# Nanobody variants against a Methanosarcina PRC-barrel protein

The starting design is a 125-residue nanobody modelled with its CDR3 lying along a β-strand of a PRC-barrel domain-containing protein from Methanosarcina. All structures and substitution effects described here are inferred from computational predictions, not measured.

Target sequence: MSKEFAKNLFNKQVMATDGTEIGTLSNVVVEIKGGNIIDMVVAPNVNLDTSRYRKADNFILIPFDSVSAIKDYIIIDKMKAKTS

Starting design: QVQLQESGGGLVQAGGSLRLSCTTSGFTSSIGAISWFRQAPGEEREFVGAIRNKSGSTDYADSVKGRFTISRDNAKNTFYLQMNSLKTEDTAVYYCAAMKGFAGGNPGGYMFDYWGQGTQVTVSS

A model of the two together, with the target as the first chain:
Amino acid sequence: MSKEFAKNLFNKQVMATDGTEIGTLSNVVVEIKGGNIIDMVVAPNVNLDTSRYRKADNFILIPFDSVSAIKDYIIIDKMKAKTS
Amino acid sequence: QVQLQESGGGLVQAGGSLRLSCTTSGFTSSIGAISWFRQAPGEEREFVGAIRNKSGSTDYADSVKGRFTISRDNAKNTFYLQMNSLKTEDTAVYYCAAMKGFAGGNPGGYMFDYWGQGTQVTVSS
Repeated sequence: MSKEFAKNLFNKQVMATDGTEIGTLSNVVVEIKGGNIIDMVVAPNVNLDTSRYRKADNFILIPFDSVSAIKDYIIIDKMKAKTS
Repeated sequence: QVQLQESGGGLVQAGGSLRLSCTTSGFTSSIGAISWFRQAPGEEREFVGAIRNKSGSTDYADSVKGRFTISRDNAKNTFYLQMNSLKTEDTAVYYCAAMKGFAGGNPGGYMFDYWGQGTQVTVSS
């Protein structure tokens, strides 16, 4: 992890590049060797179809590689975020 | 619930040494790892290093390898960051974070659970 900003990321809203509201960032999964963020743990919006996302309990897991921008919102590419 | 308190920060001359402590309390058996982060003014929080609670194995950011050492004292529920050969670039607020192992998703991942309040380290030239 070249720069750490996990505290600044928590509770940010997650949106797709097409404007789809995904949910709220709850946590990140990091690889301790190197400190890199691997996945985002997202509490999905109640209306989101989660069928094509990886899941853990009531959360969806979104690879950090799918992030295209971090501003007031975390912006993801839905094709990179979904399974198959 | 786990509580973390950093201590040991202060003013130190470049080339000097300082030891930070991260004292843990509460349900500490749930801690999978302790990590250290630092944040300089106007910067994002930067990973410094981590120690896995059970194995004691450590990992460090490249910028501190060979100069910083993380250790623990189980009798005191305390983790240490020994900082040697300090540089002005090491000036920051240092935080410890309790992390828990995460079985879902990618193997070997950890999630942040609790953070300390931070302790200031200032390295003068």

Numbering is sequential along each chain rather than by an antibody scheme, and residues belong to the nanobody unless marked as the target's.

In CDR3, Y110 forms a backbone hydrogen bond with target V30 and rests against target I32, while M111 covers target N27 and V29. F112 sits among target A6, F10, V28 and V30, with a backbone hydrogen bond to target N27. M99 meets target V30 and I32, and F102 reaches target V29, A56 and L61. The target loop from I32 to G35 lies against A50, R52 and D59 of CDR2 and framework F47.

## CDR3 along the target strand

A50Y+Y110I+M111T is predicted to weaken binding greatly. It enlarges a small side chain beside target I32 and places β-branched residues along the target strand. Crowding and lost packing are both plausible, but no reliable complex emerges to distinguish them.

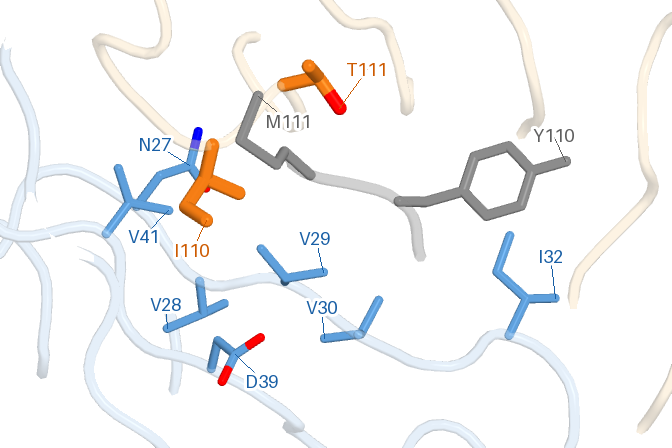
M111T and Y110I are overlaid on the parent's pose near target N27, V29, V30 and I32, with old side chains gray, new ones orange and target residues blue. Dashes in these pictures mark polar contacts in a single prediction; only those that persist from model to model count as bonds in the text.

With F102Y+M111P, predicted affinity falls sharply. Both original residues contact target V29, and the variant's placement is uncertain. Proline may distort the backbone next to Y110, while tyrosine brings a hydroxyl to a nonpolar patch.

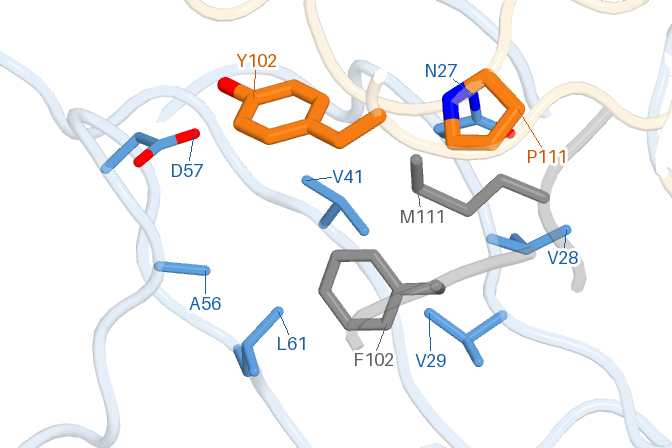
F102Y and M111P are superimposed on the parent's pose beside target N27, V29, A56 and L61.

Y110V+M111T underperforms by a wide margin in silico. Its contacts cannot be assigned reliably, but the shorter side chains probably cover less of target I32 and V29.

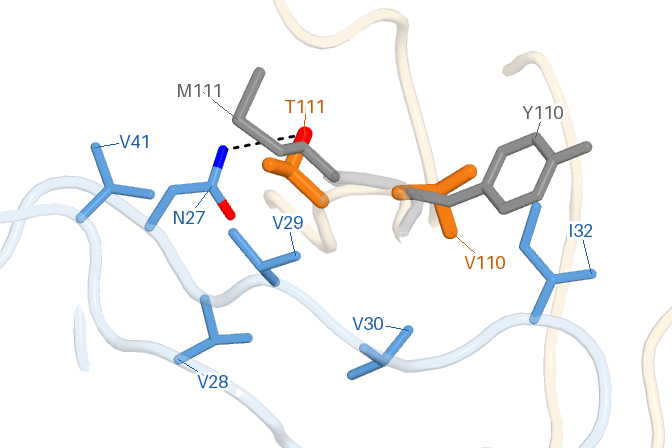
Y110V and M111T are shown with target N27, V29, V30 and I32.

## CDR2 and CDR3 around the target loop

For D59E+G108D, predicted affinity is higher. G108 only grazes target V30, whereas D108 pairs its backbone with that of target I32 and hydrogen-bonds to the backbone of target K33. E59 retains contact with target K33 and adds target I32. These gains may outweigh the contacts lost between R45 and target K7 and between M99 and target I32. This design becomes the parent sequence.

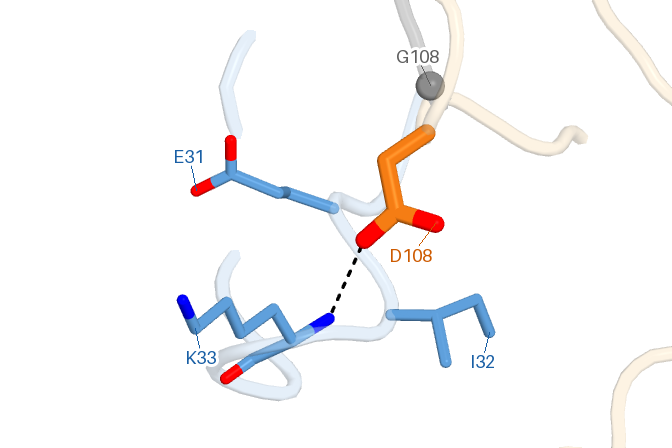
G108D is shown beside target E31, I32 and K33.

N53T+E59D+G109Y gives much lower predicted affinity. In the parent, N53 has no consistent target contact, E59 meets target I32 and K33, and G109 skims target V29 and V30. The variant has no dependable binding geometry, and the old contacts do not explain the loss.

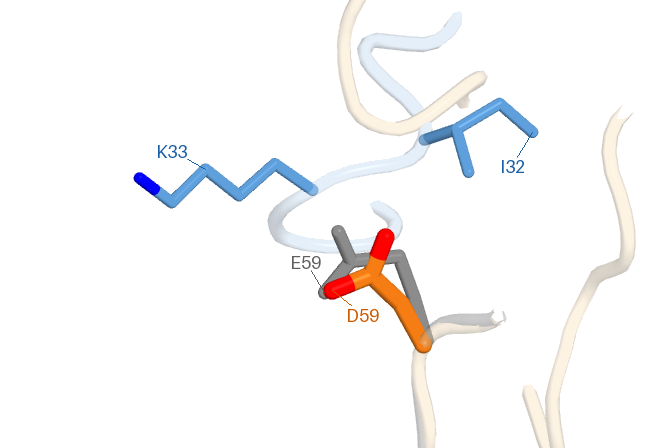
E59D is overlaid on the parent's pose near target I32 and K33.

E59D+G101P+M111L outperforms the parent sequence in silico and replaces it. D59 still meets target I32 and K33, L111 takes over the contacts with target N27 and V29, and D108 gains a hydrogen bond to the backbone of target I32. Position 101 makes no steady contact before or after. Proline may stiffen CDR3, or leucine may fit the strand better, but neither effect is isolated.

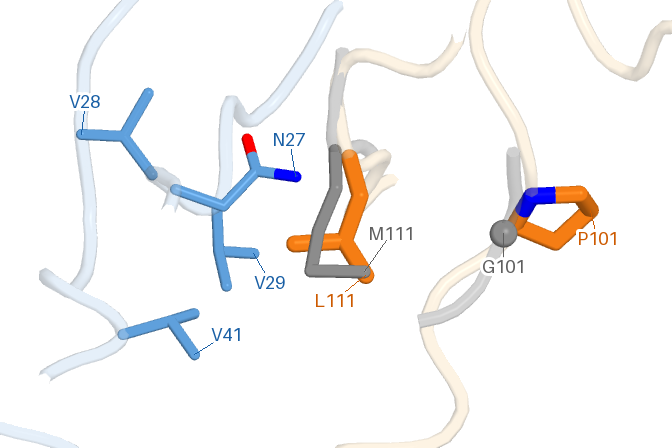
M111L and G101P appear with target N27, V28, V29 and V41.

Predicted affinity falls steeply with D59P+Y110A. Alanine removes the ring that lies against target I32, and proline constrains the backbone facing target I32 and K33. Either could loosen the hold on this loop, although the modelled complex is too uncertain to show it.

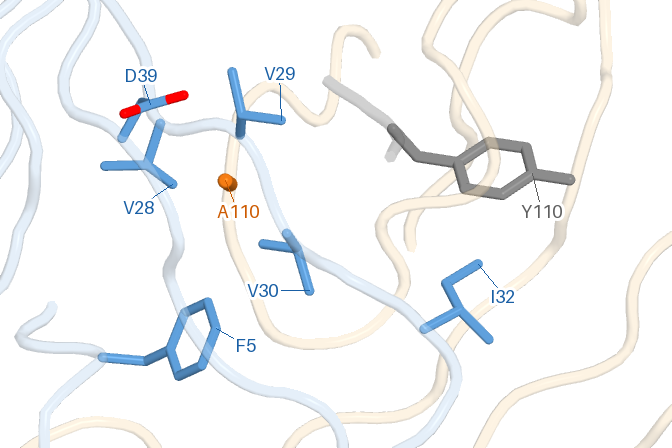
Y110A is laid onto the parent's pose near target V29, V30 and I32.

D108E+G109Y is predicted to strengthen binding, and both substitutions enter the parent sequence. Where glycine makes only glancing contact, Y109 lies across target V29, E31 and I38, and framework W115 now meets target F5. E108 keeps the backbone pairing with target I32 but loses aspartate's other hydrogen bonds to the loop, and N106 loses its bond to target E31. The added packing plausibly more than compensates. E59D and G109Y have now each appeared in an improved design, so their earlier loss may reflect N53T or the different sequence background.

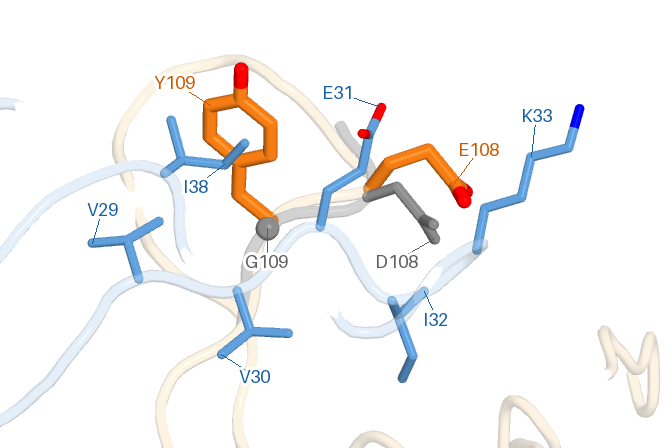
D108E and G109Y are shown with target V29, E31, I32, K33 and I38.

R52D+Y110K strongly underperforms in silico. R52 only brushes target I32 and K33, whereas Y110 lies directly against target I32. A charged lysine may suit that hydrophobic neighbour poorly, but the new contacts are unresolved and the charge reversal at position 52 could also matter.

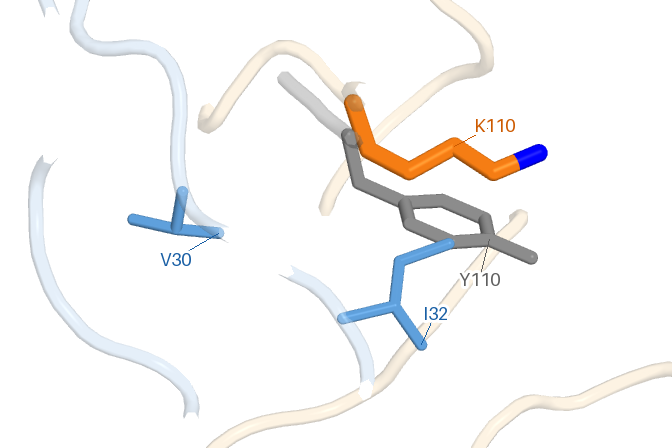
Y110K is shown beside target V30 and I32.

## CDR3 and the target's hydrophobic surface

E108R+F112H is predicted to weaken binding substantially. Histidine is more polar than the phenylalanine nestled among target F10, V28 and V30, and arginine brings positive charge near target K33. With no trustworthy placement for the variant, both remain possible causes.

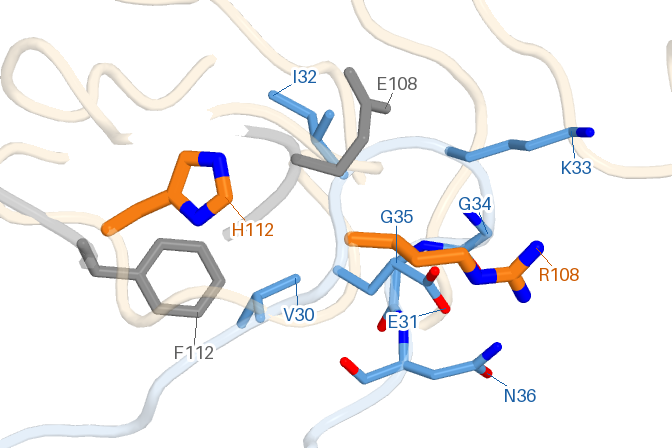
F112H and E108R are superimposed on the parent's pose alongside target V30 through N36.

E108N+L111I leaves predicted affinity essentially unchanged, and the parent sequence is retained. N108 preserves the backbone pairing with target I32 and adds contact with target E31 and K33, while I111 covers target N27 and V29 as leucine does. This suggests that position 108 needs no negative charge and that position 111 tolerates β-branching in a hydrophobic side chain.

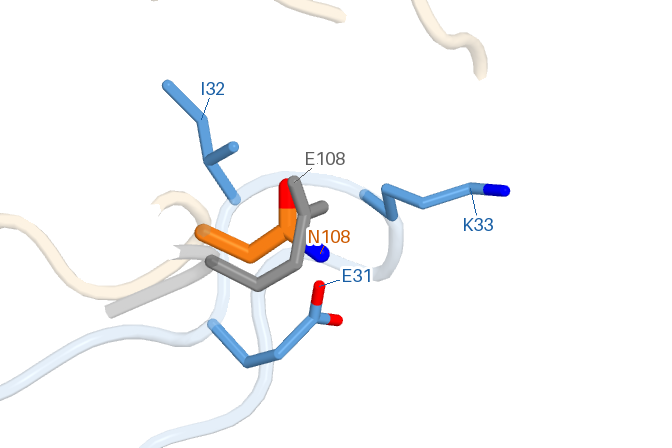
E108N appears beside target E31, I32 and K33.

For M99I+Y109G+F112E, predicted affinity is far lower. The design shortens a side chain touching target V30, removes the ring over target V29, E31 and I38, and puts a carboxylate at a hydrophobic site. Burying that charge would probably be costly, though no clear binding mode is available to separate the effects.

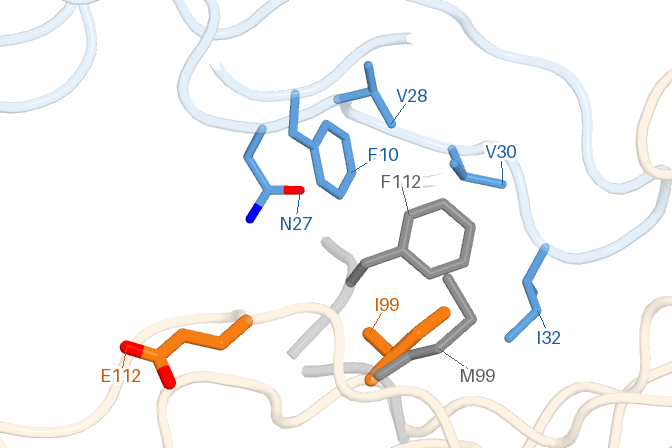
F112E and M99I are overlaid on the parent's pose near target F10, V28, V30 and I32.

Y109R+L111H underperforms markedly in silico. R109 keeps contact with target V29 but loses target E31 and I38. H111 hydrogen-bonds to target N27 yet gives up target V29, and M99 parts from target V30. The new polar bond apparently cannot repay the lost packing.

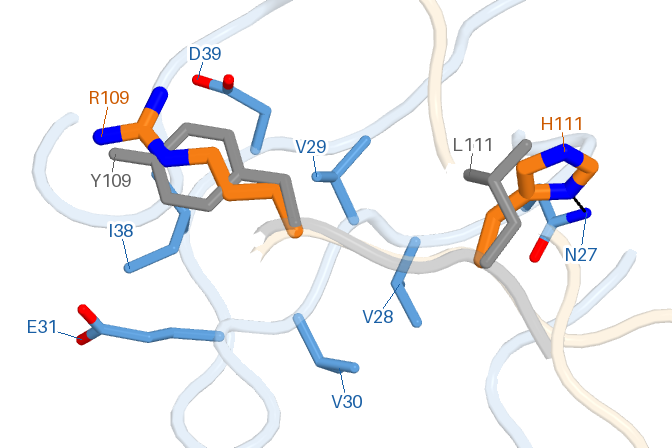
Y109R and L111H are shown with target N27, V29, E31 and I38.

## Side chains flanking target V30 and I32

With A50L+R52T, predicted affinity falls considerably. L50 contacts target I32 as alanine does, and T52 still brushes that residue while losing arginine's faint contact with target K33. These small differences do not explain the size of the drop, although leucine may be too bulky here.

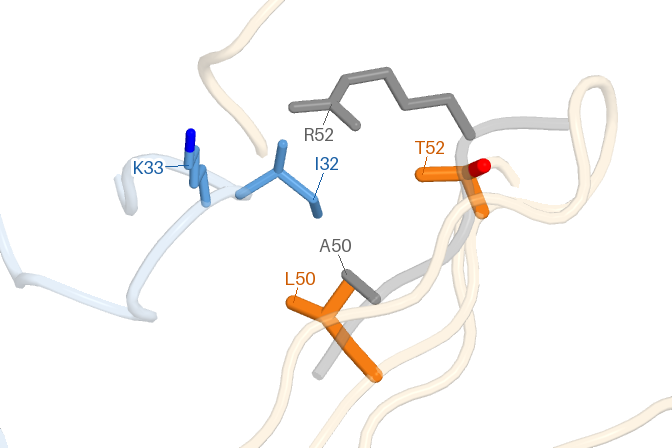
A50L and R52T appear beside target I32 and K33.

Y109G+F112Y is predicted to weaken binding greatly. Y112 reproduces the contacts of phenylalanine, but G109 merely grazes target V29 and V30, and W115 leaves target F5. Loss of the Y109 ring is the more visible explanation, though a hydroxyl in the nonpolar site at position 112 may add a penalty.

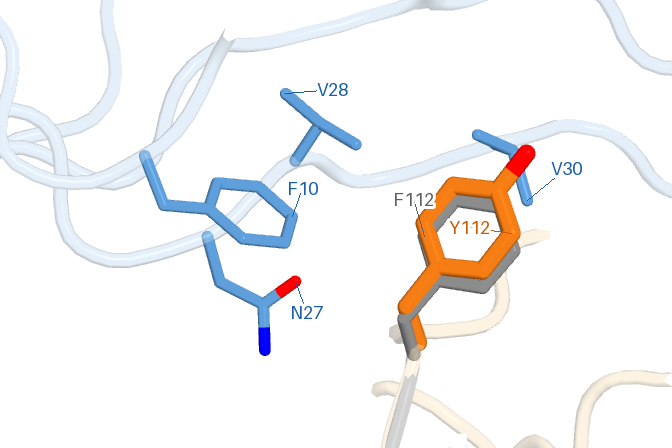
F112Y is shown among target F10, N27, V28 and V30.

D59G+Y110W+L111T has much lower predicted affinity. W110 and T111 keep their predecessors' partners, while G59 nearly loses target K33 and M99 loses target V30. R45 and R52 gain contacts with target K7 and I32, respectively. These mixed changes explain little, but threonine may offer target V29 too little hydrophobic surface.

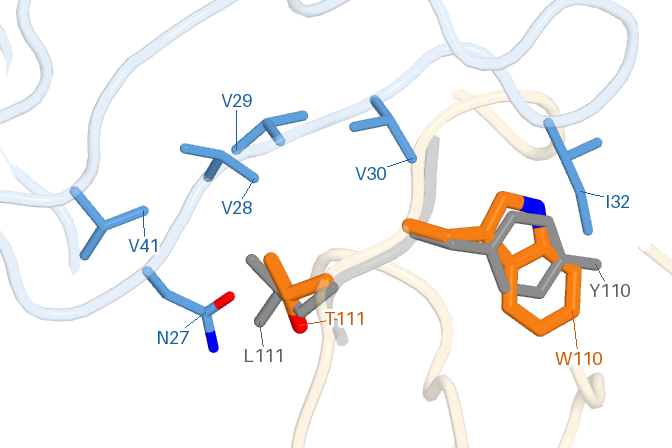
Y110W and L111T are shown with target N27, V29, V30 and I32.

M99R+Y110F underperforms heavily in silico. Arginine introduces charge where methionine meets target V30, and phenylalanine keeps the ring at position 110 but drops its hydroxyl. The charge seems the larger disturbance, though the complex is too uncertain to exclude either substitution.

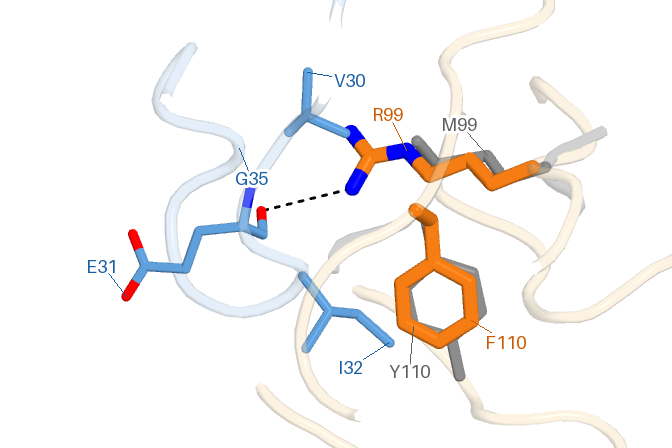
Y110F and M99R appear with target V30, E31, I32 and G35.

D59Q+F112S also lowers predicted affinity sharply. Glutamine removes a negative charge beside target K33, and serine is probably too small and polar to fill the space among target F10, V28 and V30. The variant's own contacts remain undetermined.

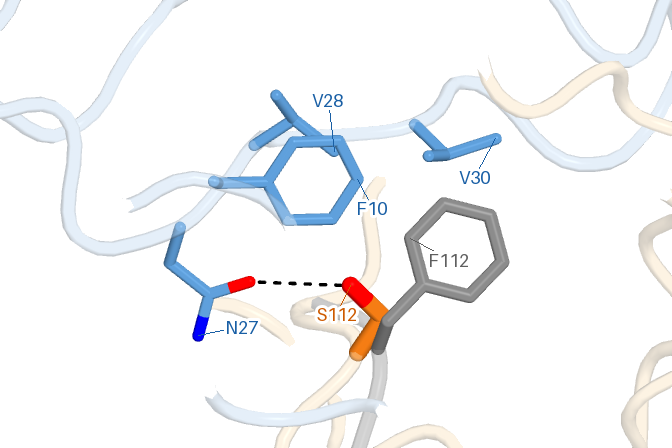
F112S is shown with target F10, N27, V28 and V30.

## The interface as a whole

The best design carries G101P+G108E+G109Y+M111L relative to the starting design, which it far outperforms in silico. Its interface is predicted with moderate confidence.

Best design: QVQLQESGGGLVQAGGSLRLSCTTSGFTSSIGAISWFRQAPGEEREFVGAIRNKSGSTDYADSVKGRFTISRDNAKNTFYLQMNSLKTEDTAVYYCAAMKPFAGGNPEYYLFDYWGQGTQVTVSS

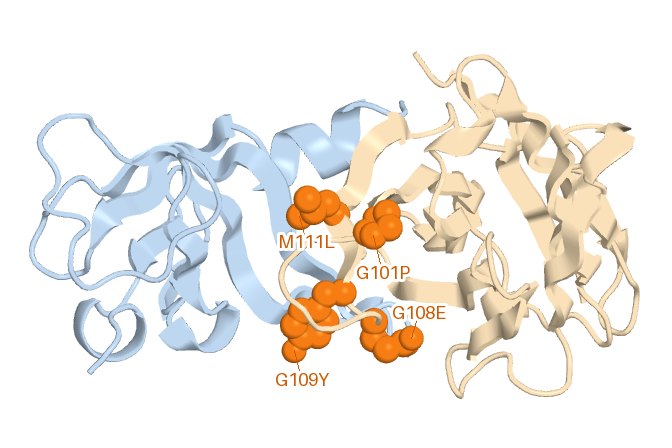
The whole complex is shown with the target pale blue, the nanobody pale orange and side chains that differ from the start as orange spheres.

The predictions favor a CDR3 whose backbone pairs with target I32 and V30 through positions 108 and 110, surrounded by largely hydrophobic packing. They prefer tyrosine at 109 across target V29, E31 and I38, tyrosine at 110 against target I32, leucine or isoleucine at 111 over target V29, and phenylalanine at 112 among target F10, V28 and V30. Position 108 accepts aspartate, glutamate or asparagine, and proline is accommodated at 101. Support comes from F47, M99, F102 and W115, a small residue at 50 and an acidic residue at 59 near target K33.

The predictions disfavor designs with charged or polar replacements at 99, 111 or 112, proline at 59 or 111, added bulk at 50, or loss of either tyrosine. Because every design changes several residues together, these preferences are inferred across the series and are not established for any single substitution.